# Side-chain swaps in a minibinder against an archaeal DUF424 protein

A tyrosine on one strand of the target, an archaeal DUF424 domain-containing protein, offered both its ring and its backbone to a 76-residue minibinder. All structures and binding outcomes described here were computed, and none was measured.

Target sequence: MMYLKIHDGKGGKVVAVCDRELIGKVLEEGDVFIDLDKYRGFYIGDISDDGAVREALKSFDSANLVGERAVNVALHMNLAEKGDIMYINTTPYIQLYRIEGGEGV

Starting binder sequence: GYQTIYVRESDGTVVAYDYELIDRNGVYVLKLESVSDVPASEVSEKYIVEREEGYPVTFKSPDGQYVTLFIERKPR

Structure prediction before any mutation:
Amino acid sequence: MMYLKIHDGKGGKVVAVCDRELIGKVLEEGDVFIDLDKYRGFYIGDISDDGAVREALKSFDSANLVGERAVNVALHMNLAEKGDIMYINTTPYIQLYRIEGGEGV
Amino acid sequence: GYQTIYVRESDGTVVAYDYELIDRNGVYVLKLESVSDVPASEVSEKYIVEREEGYPVTFKSPDGQYVTLFIERKPR
């Protein structure tokens, strides 16, 4: 299961997806980190399965995906390739945005 | 291609985040390339984005797209 939250505002549609078990962790490597405790409000929305996340990812201006389950949904949809996936410690993540039709004005 | 984002961190430091942009059929993957401190005097204030507490930085790129950053430089 994953957390799914859709942010819709001046910045367009932002889809945030995080594997449920990652919430409350700080993922860090080298000079960078992802603070999933501080970012609870960004990620915590509906508890969702792969189907719900897939539906949400059909349209977005930006998408932020953290965790193996979240990233795998994007791979299954061909939004990214395995070689595009980044890791922080052992946790995969990706950040996506769409240019075509994605004007925020 | 590349995109550089200038963020004023909570400690007042201006940090440059350099991203590689990879085009996947009209969807771009952002891959962080480097993070470096930059003297604030070297960056125009209009290009510096303030980091919001508890929310990834959102900014409008020169090509008009809204981009969010959730990777952060560790405090020094």

That tyrosine was target Y97. Binder Y28 and L30 paired through their backbones with target Y97 and Q95, while binder E72 and K74 paired with target F33 and D31. Every swap was made in the binder, and each mutant was built from and compared with the current lead, initially the starting design.

## The binder strands near target Q95 and Y97

Y66P replaced a strand tyrosine that rested on target G11. Toward the target, this mutant was predicted to be neither a stronger nor a weaker binder. The proline also reached target G12, V14 and D61, and its backbone hydrogen-bonded to target S62, but the wider footprint brought no evident gain.

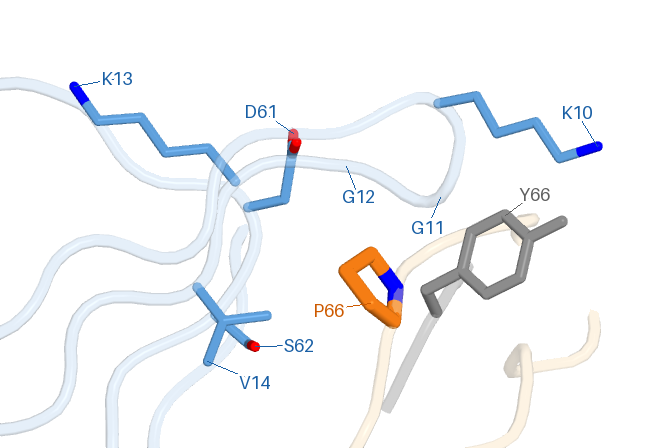
Y66P near target G11, V14, D61 and S62, with the old side chain in gray, the new one in orange and target residues in blue. Each close-up shows one of several predicted models, with close polar atoms joined by dashes; only those that persist from model to model count as bonds in the text.

F70M changed a loop phenylalanine lying against target I34, N64, V66, Y93 and Q95. Binding-wise, the modelled mutant was essentially unchanged. Methionine kept target N64 and Q95, added a backbone hydrogen bond to the latter and shifted toward target Y39 and Y43, apparently trading one greasy fit for another.

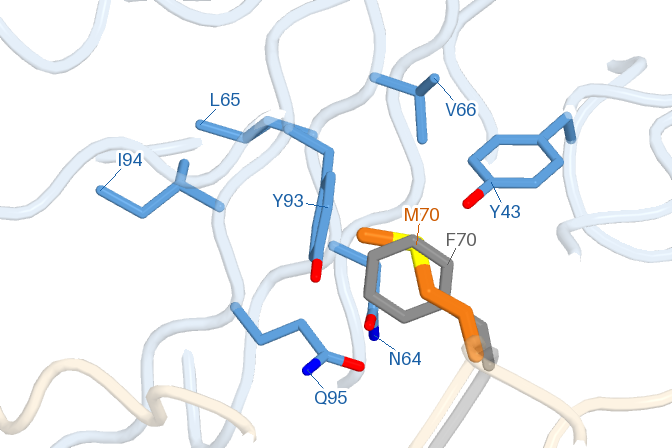
F70M beside target Y43, N64, V66, Y93 and Q95.

V27D and D63N altered a strand valine nestled against target F60 and L96, and a loop aspartate that grazed target I99. The pair reduced predicted binding. Binder D27 gave up its hydrophobic contacts for a salt bridge to target R98, and N63 made no lasting contact. A charge probably suited the nonpolar patch poorly, although neither swap was tested alone.

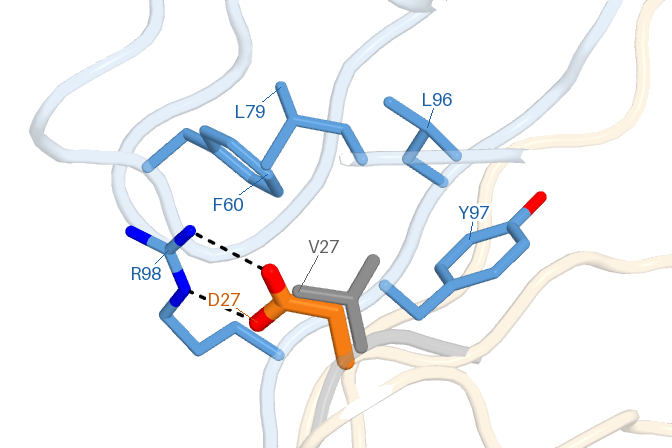
V27D among target F60, L96 and R98.

L30K replaced the strand leucine that paired with target Q95 and leaned on target Y97. The model indicated severely impaired binding. The mutant could not be placed reliably on the target, so its contacts were unknown. Burying a charge beside the paired strands was a plausible cause.

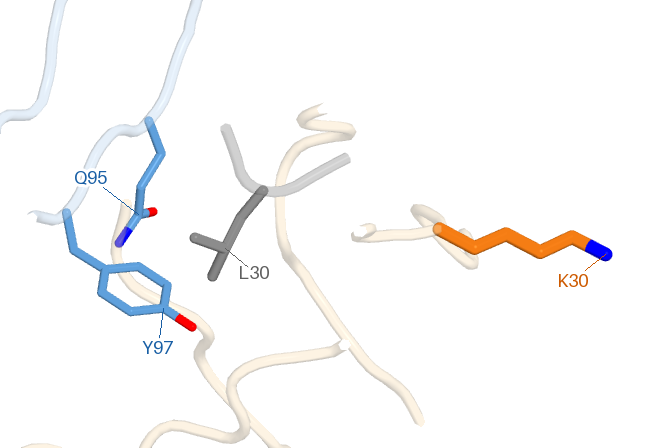
L30K laid onto the earlier design's pose, beside target Q95 and Y97.

## The acidic patch at target E81 and the edge at F33

R24I and E72F removed charges at separate sites. Binder R24 had formed salt bridges with target E81 and D84, while E72 had bridged to target K38 and hydrogen-bonded to target Y39. This mutant was predicted to be the weaker binder. Binder I24 touched target A80 and D84, and F72 kept the backbone pairing with target F33. The lost polar bonds likely mattered, despite a new bridge from binder E53 to target K38.

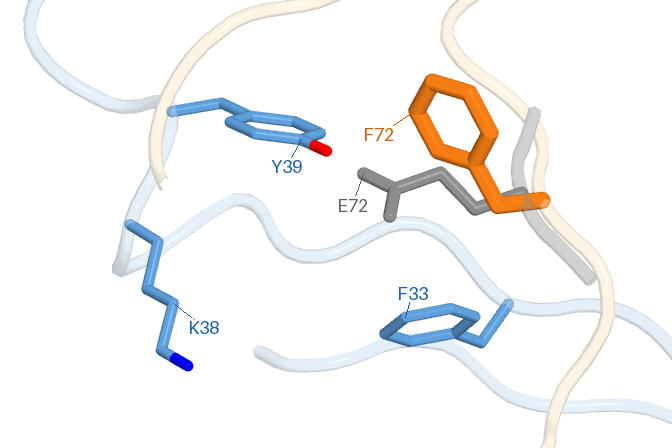
E72F beside target F33, K38 and Y39.

K60R and F70I changed a strand lysine with no persistent target contact and the phenylalanine in the hollow around target I34 and N64. Predicted binding improved, and the mutant became the current lead. Binder R60 still made no stable contact, while I70 touched target I34, N64 and Q95 and hydrogen-bonded to Q95 through its backbone. A compact branched side chain may have fitted better, but M70 had made that bond without benefit, and neither swap was isolated.

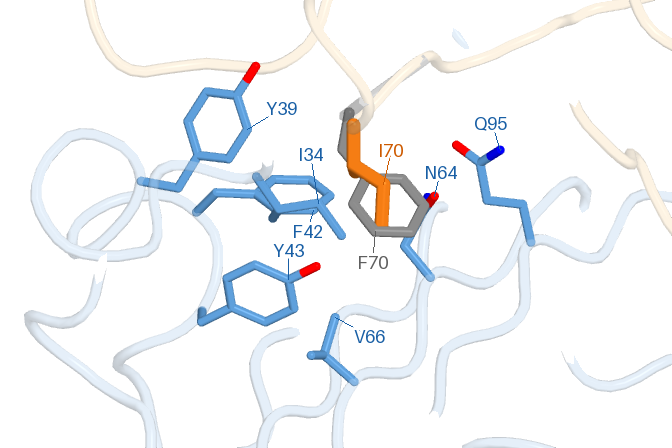
F70I near target I34, N64, V66 and Q95.

Y19A and R24K replaced a tyrosine that skimmed target Q95 and the arginine bridging target E81 and D84. Together they did not appreciably alter computed binding. Binder A19 lost touch with the target, while K24 retained both salt bridges, suggesting that either positive side chain could serve the acidic patch.

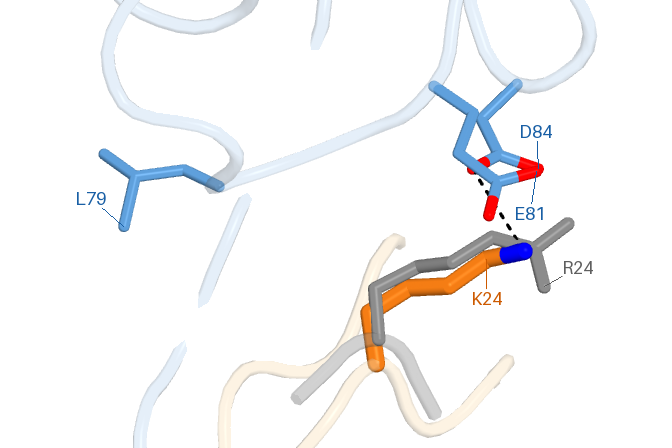
R24K near target L79, E81 and D84.

R24L and E72W changed the arginine facing target E81 and D84 and the glutamate facing target K38 and Y39. The model showed a large drop in binding. Binder L24 lay against target A80 and D84, W72 lay against target F33 and Y39, and Y55 lost target G41 and F42. As with R24I and E72F, nonpolar contact apparently could not replace the salt bridges, though each site's share was unresolved.

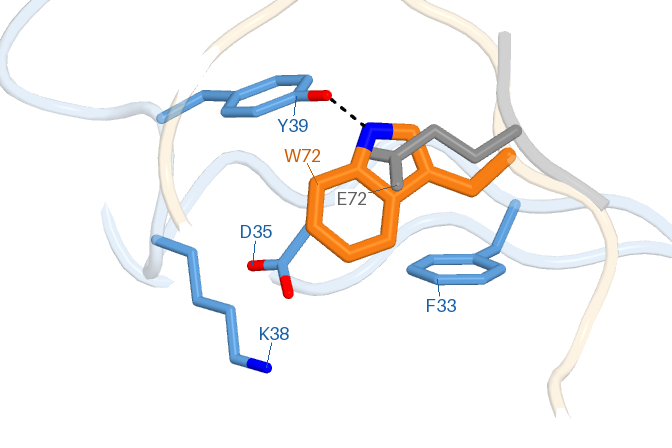
E72W beside target F33, K38 and Y39.

## Strand margins and flanking loops

L32V and T58L altered a leucine that brushed target V32 and M86 and a threonine with no regular target contact. The mutant was predicted to bind about as well as the current lead. Binder V32 only grazed target M86, and L58 reached target G11. Both positions seemed too peripheral for these swaps to matter.

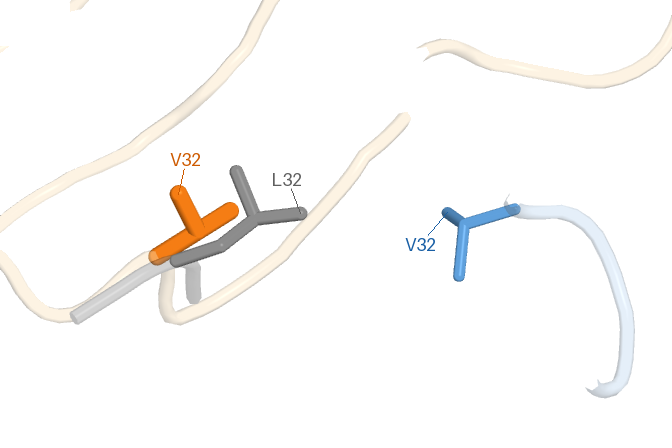
The binder swap L32V beside target V32.

S10D and Y28R changed a loop serine clear of the interface and the strand tyrosine lying on target Y97 and I99. Modelled binding was about the same. Binder D10 remained out of contact, while R28 kept the backbone pairing with target Y97 and still touched I99. The backbone probably mattered more here than the ring.

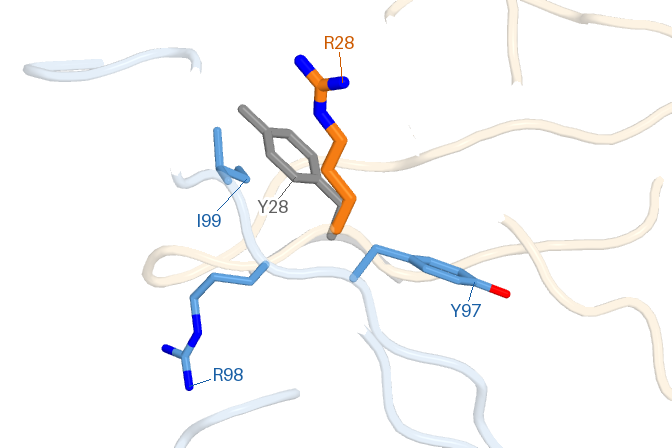
Y28R beside target Y97, R98 and I99.

K74E reversed the charge of a loop lysine that bridged to target E28 and ran along target G30 through F33. The swap did not noticeably alter predicted binding. Binder E74 sat near the like charge of target E28, but kept its backbone pairing with target D31. That pairing, and a new salt bridge from binder R76 to target D31, may have offset the repulsion.

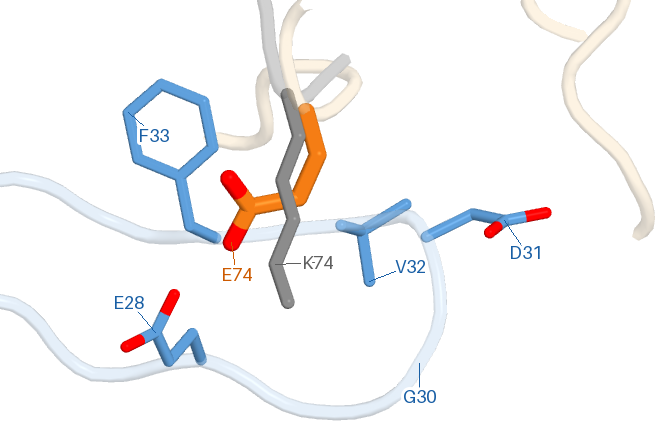
K74E beside target E28, D31, V32 and F33.

Q65V and R73F replaced a strand glutamine resting on target Y97 and a loop arginine only lightly touching target D31, V32 and F33. The model indicated impaired binding. Binder V65 contacted target Y97 and I99, F73 settled on target D31, and K74 lost target E28 and G30. A ring may have been a poor neighbor for the acidic D31, but the paired swaps left the cause open.

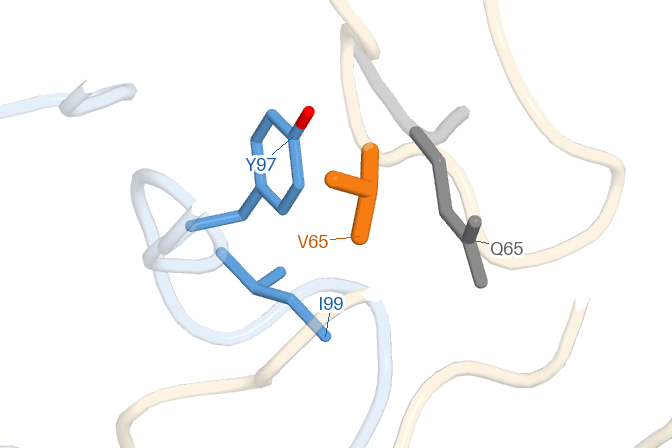
Q65V beside target Y97 and I99.

Y55E and R60E replaced a loop tyrosine lying on target G41 and F42 and an arginine with no lasting target contact. The mutant was predicted to be neither stronger nor weaker. Binder E55 scarcely reached target Y39, and E60 stayed out of contact. The tyrosine's packing appeared dispensable, perhaps helped by a restored hydrogen bond from binder R51 to target Y39.

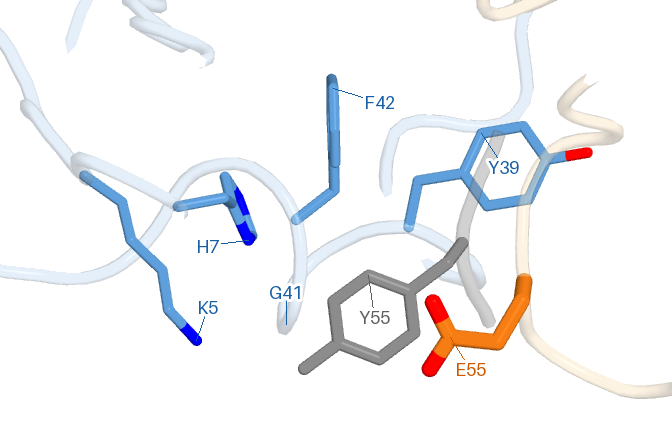
Y55E near target Y39, G41 and F42.

R24H and R73F changed the arginine bridging target E81 and D84 and the one skirting target D31. Computed binding was impaired. Binder H24, probably uncharged, touched target L79, A80 and E81 without salt bridges, and F73 again lay on target D31. Either swap could have been responsible.

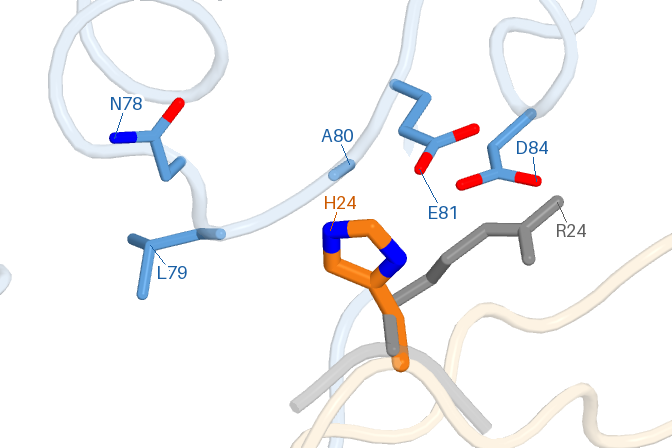
R24H near target L79, A80, E81 and D84.

R73Y alone replaced the arginine that skimmed target D31, V32 and F33. It reduced predicted binding. The tyrosine lay on target D31, and binder K74 again lost contacts with target E28 and G30, though K74E had suggested those were expendable. The contacts therefore explained little, but all the mutants with a ring here had fared worse, perhaps because arginine better complemented the nearby acidic residues.

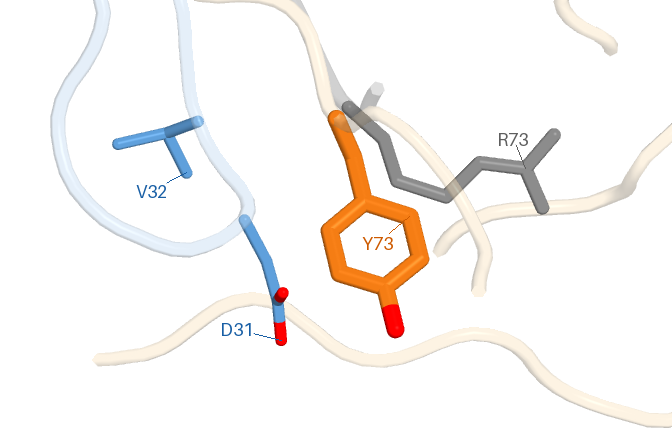
R73Y beside target D31 and V32.

## The strand by target G11 and its adjoining loops

Y66P and T68V replaced the tyrosine on target K10 and G11 and a strand threonine in faint contact with target V14, S62, N64 and Q95. The model showed improved binding, and this mutant became the current lead. Binder P66 again spanned target G11, G12, V14 and D61 and bonded to S62. Binder V68 met target F42 and N64 and formed a backbone hydrogen bond to Q95, while I70 lost its own. Y66P alone had been neutral in the starting design, so the valine's hydrophobic contact may have helped, alone or in concert with the proline and earlier swaps.

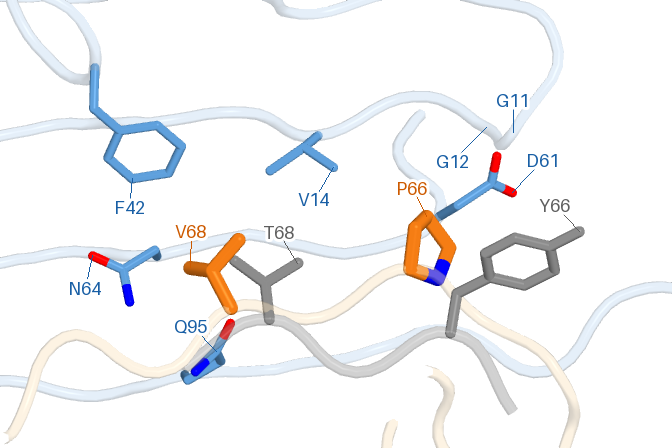
Y66P and T68V near target G11, V14, F42, D61, N64 and Q95.

D63E lengthened a loop aspartate that by then hydrogen-bonded to target Y97 and touched Y97 and I99. The mutant was predicted to be the stronger binder and became the current lead. Glutamate kept those contacts, while binder N25 gained backbone pairing with target E103, V27 reached target G104, and Q65 hydrogen-bonded to target D61. The extra reach may have let the neighboring segments settle more closely.

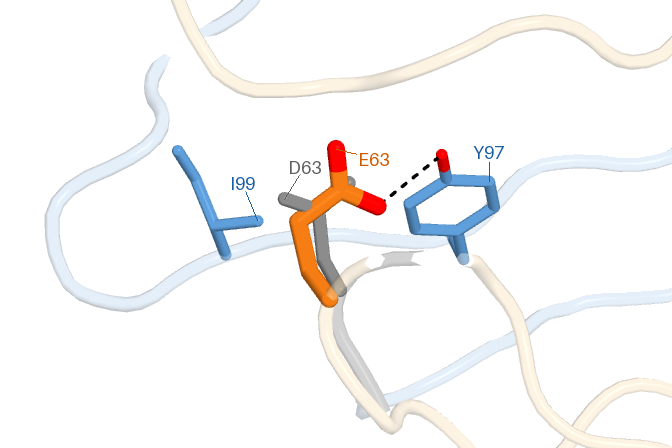
D63E beside target Y97 and I99.

P75K replaced a loop proline that just brushed target F33. Modelled binding was impaired. The lysine made no persistent contact, and so small a change in contacts hardly explained the loss. Proline may have stiffened the stretch that paired with target D31 and F33.

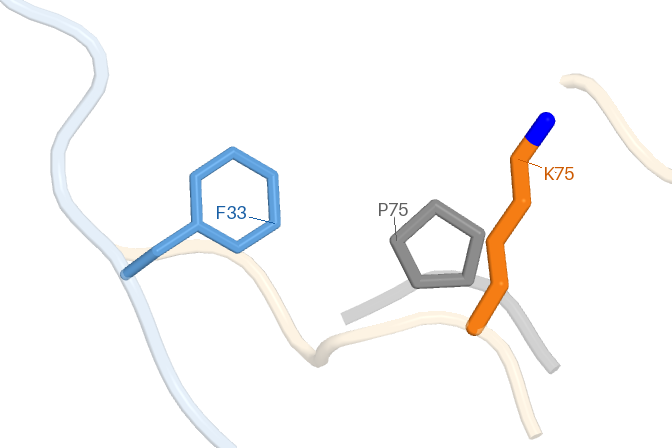
P75K beside target F33.

P66V changed the proline that covered target G11, G12, V14 and D61 and hydrogen-bonded to target S62. The swap sharply reduced predicted binding. Valine touched only target G11, and farther away binder R24 lost target E81 and N25 lost target E103. Proline probably held a backbone shape on which this lead depended, although it had offered no advantage over tyrosine in the starting design.

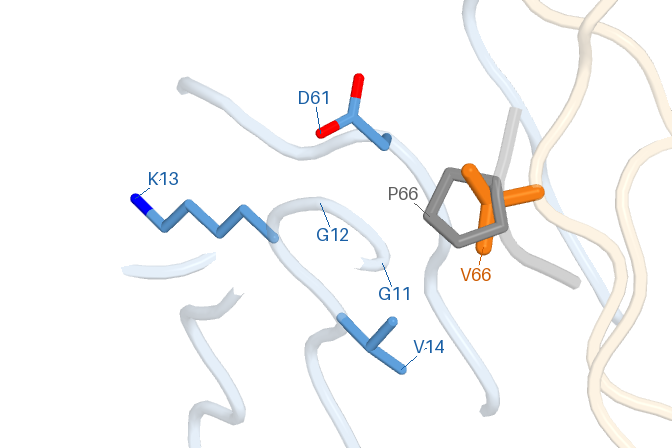
P66V near target G11, G12, V14 and D61.

## The interface as a whole

The best design carried K60R, Y66P, T68V, F70I and D63E. It was predicted to bind far better than the starting design, with a confidently modelled interface.

Final binder sequence: GYQTIYVRESDGTVVAYDYELIDRNGVYVLKLESVSDVPASEVSEKYIVEREEGYPVTFRSPEGQPVVLIIERKPR

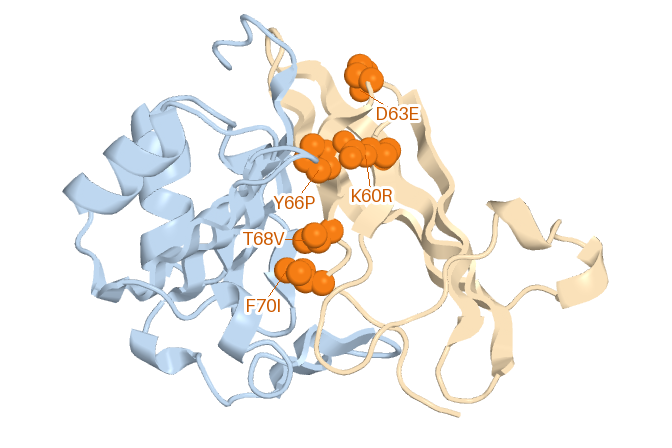
The final complex, with the target in pale blue, the binder in pale orange and side chains that differ from the start as orange spheres.

The predictions favored a binder that paired its backbone with target Q95 and Y97 on one side and with target D31 and F33 on the other. Around the first pairing, they favored leucine at binder position 30, a nonpolar residue at 27 against target L96, and glutamate over aspartate at 63 beside target Y97. Proline at 66, facing the target's G11 loop, was favored in company with valine at 68 near target F42 and isoleucine at 70 against target I34.

At the margins, the predictions favored arginine or lysine at binder position 24 for target E81 and D84, and glutamate at 72 for target K38 and Y39, although both preferences rested on double mutants. They also favored keeping binder R73 and P75, despite their slight contacts. Binder positions 19, 28, 32, 55, 58, 60 and 74 tolerated the swaps tried.

The changes to avoid, by these predictions, were lysine at binder position 30 or 75, valine in place of P66, an aromatic ring at 73 and, less certainly, a charge at 27 or hydrophobic replacements for the salt bridges at 24 and 72.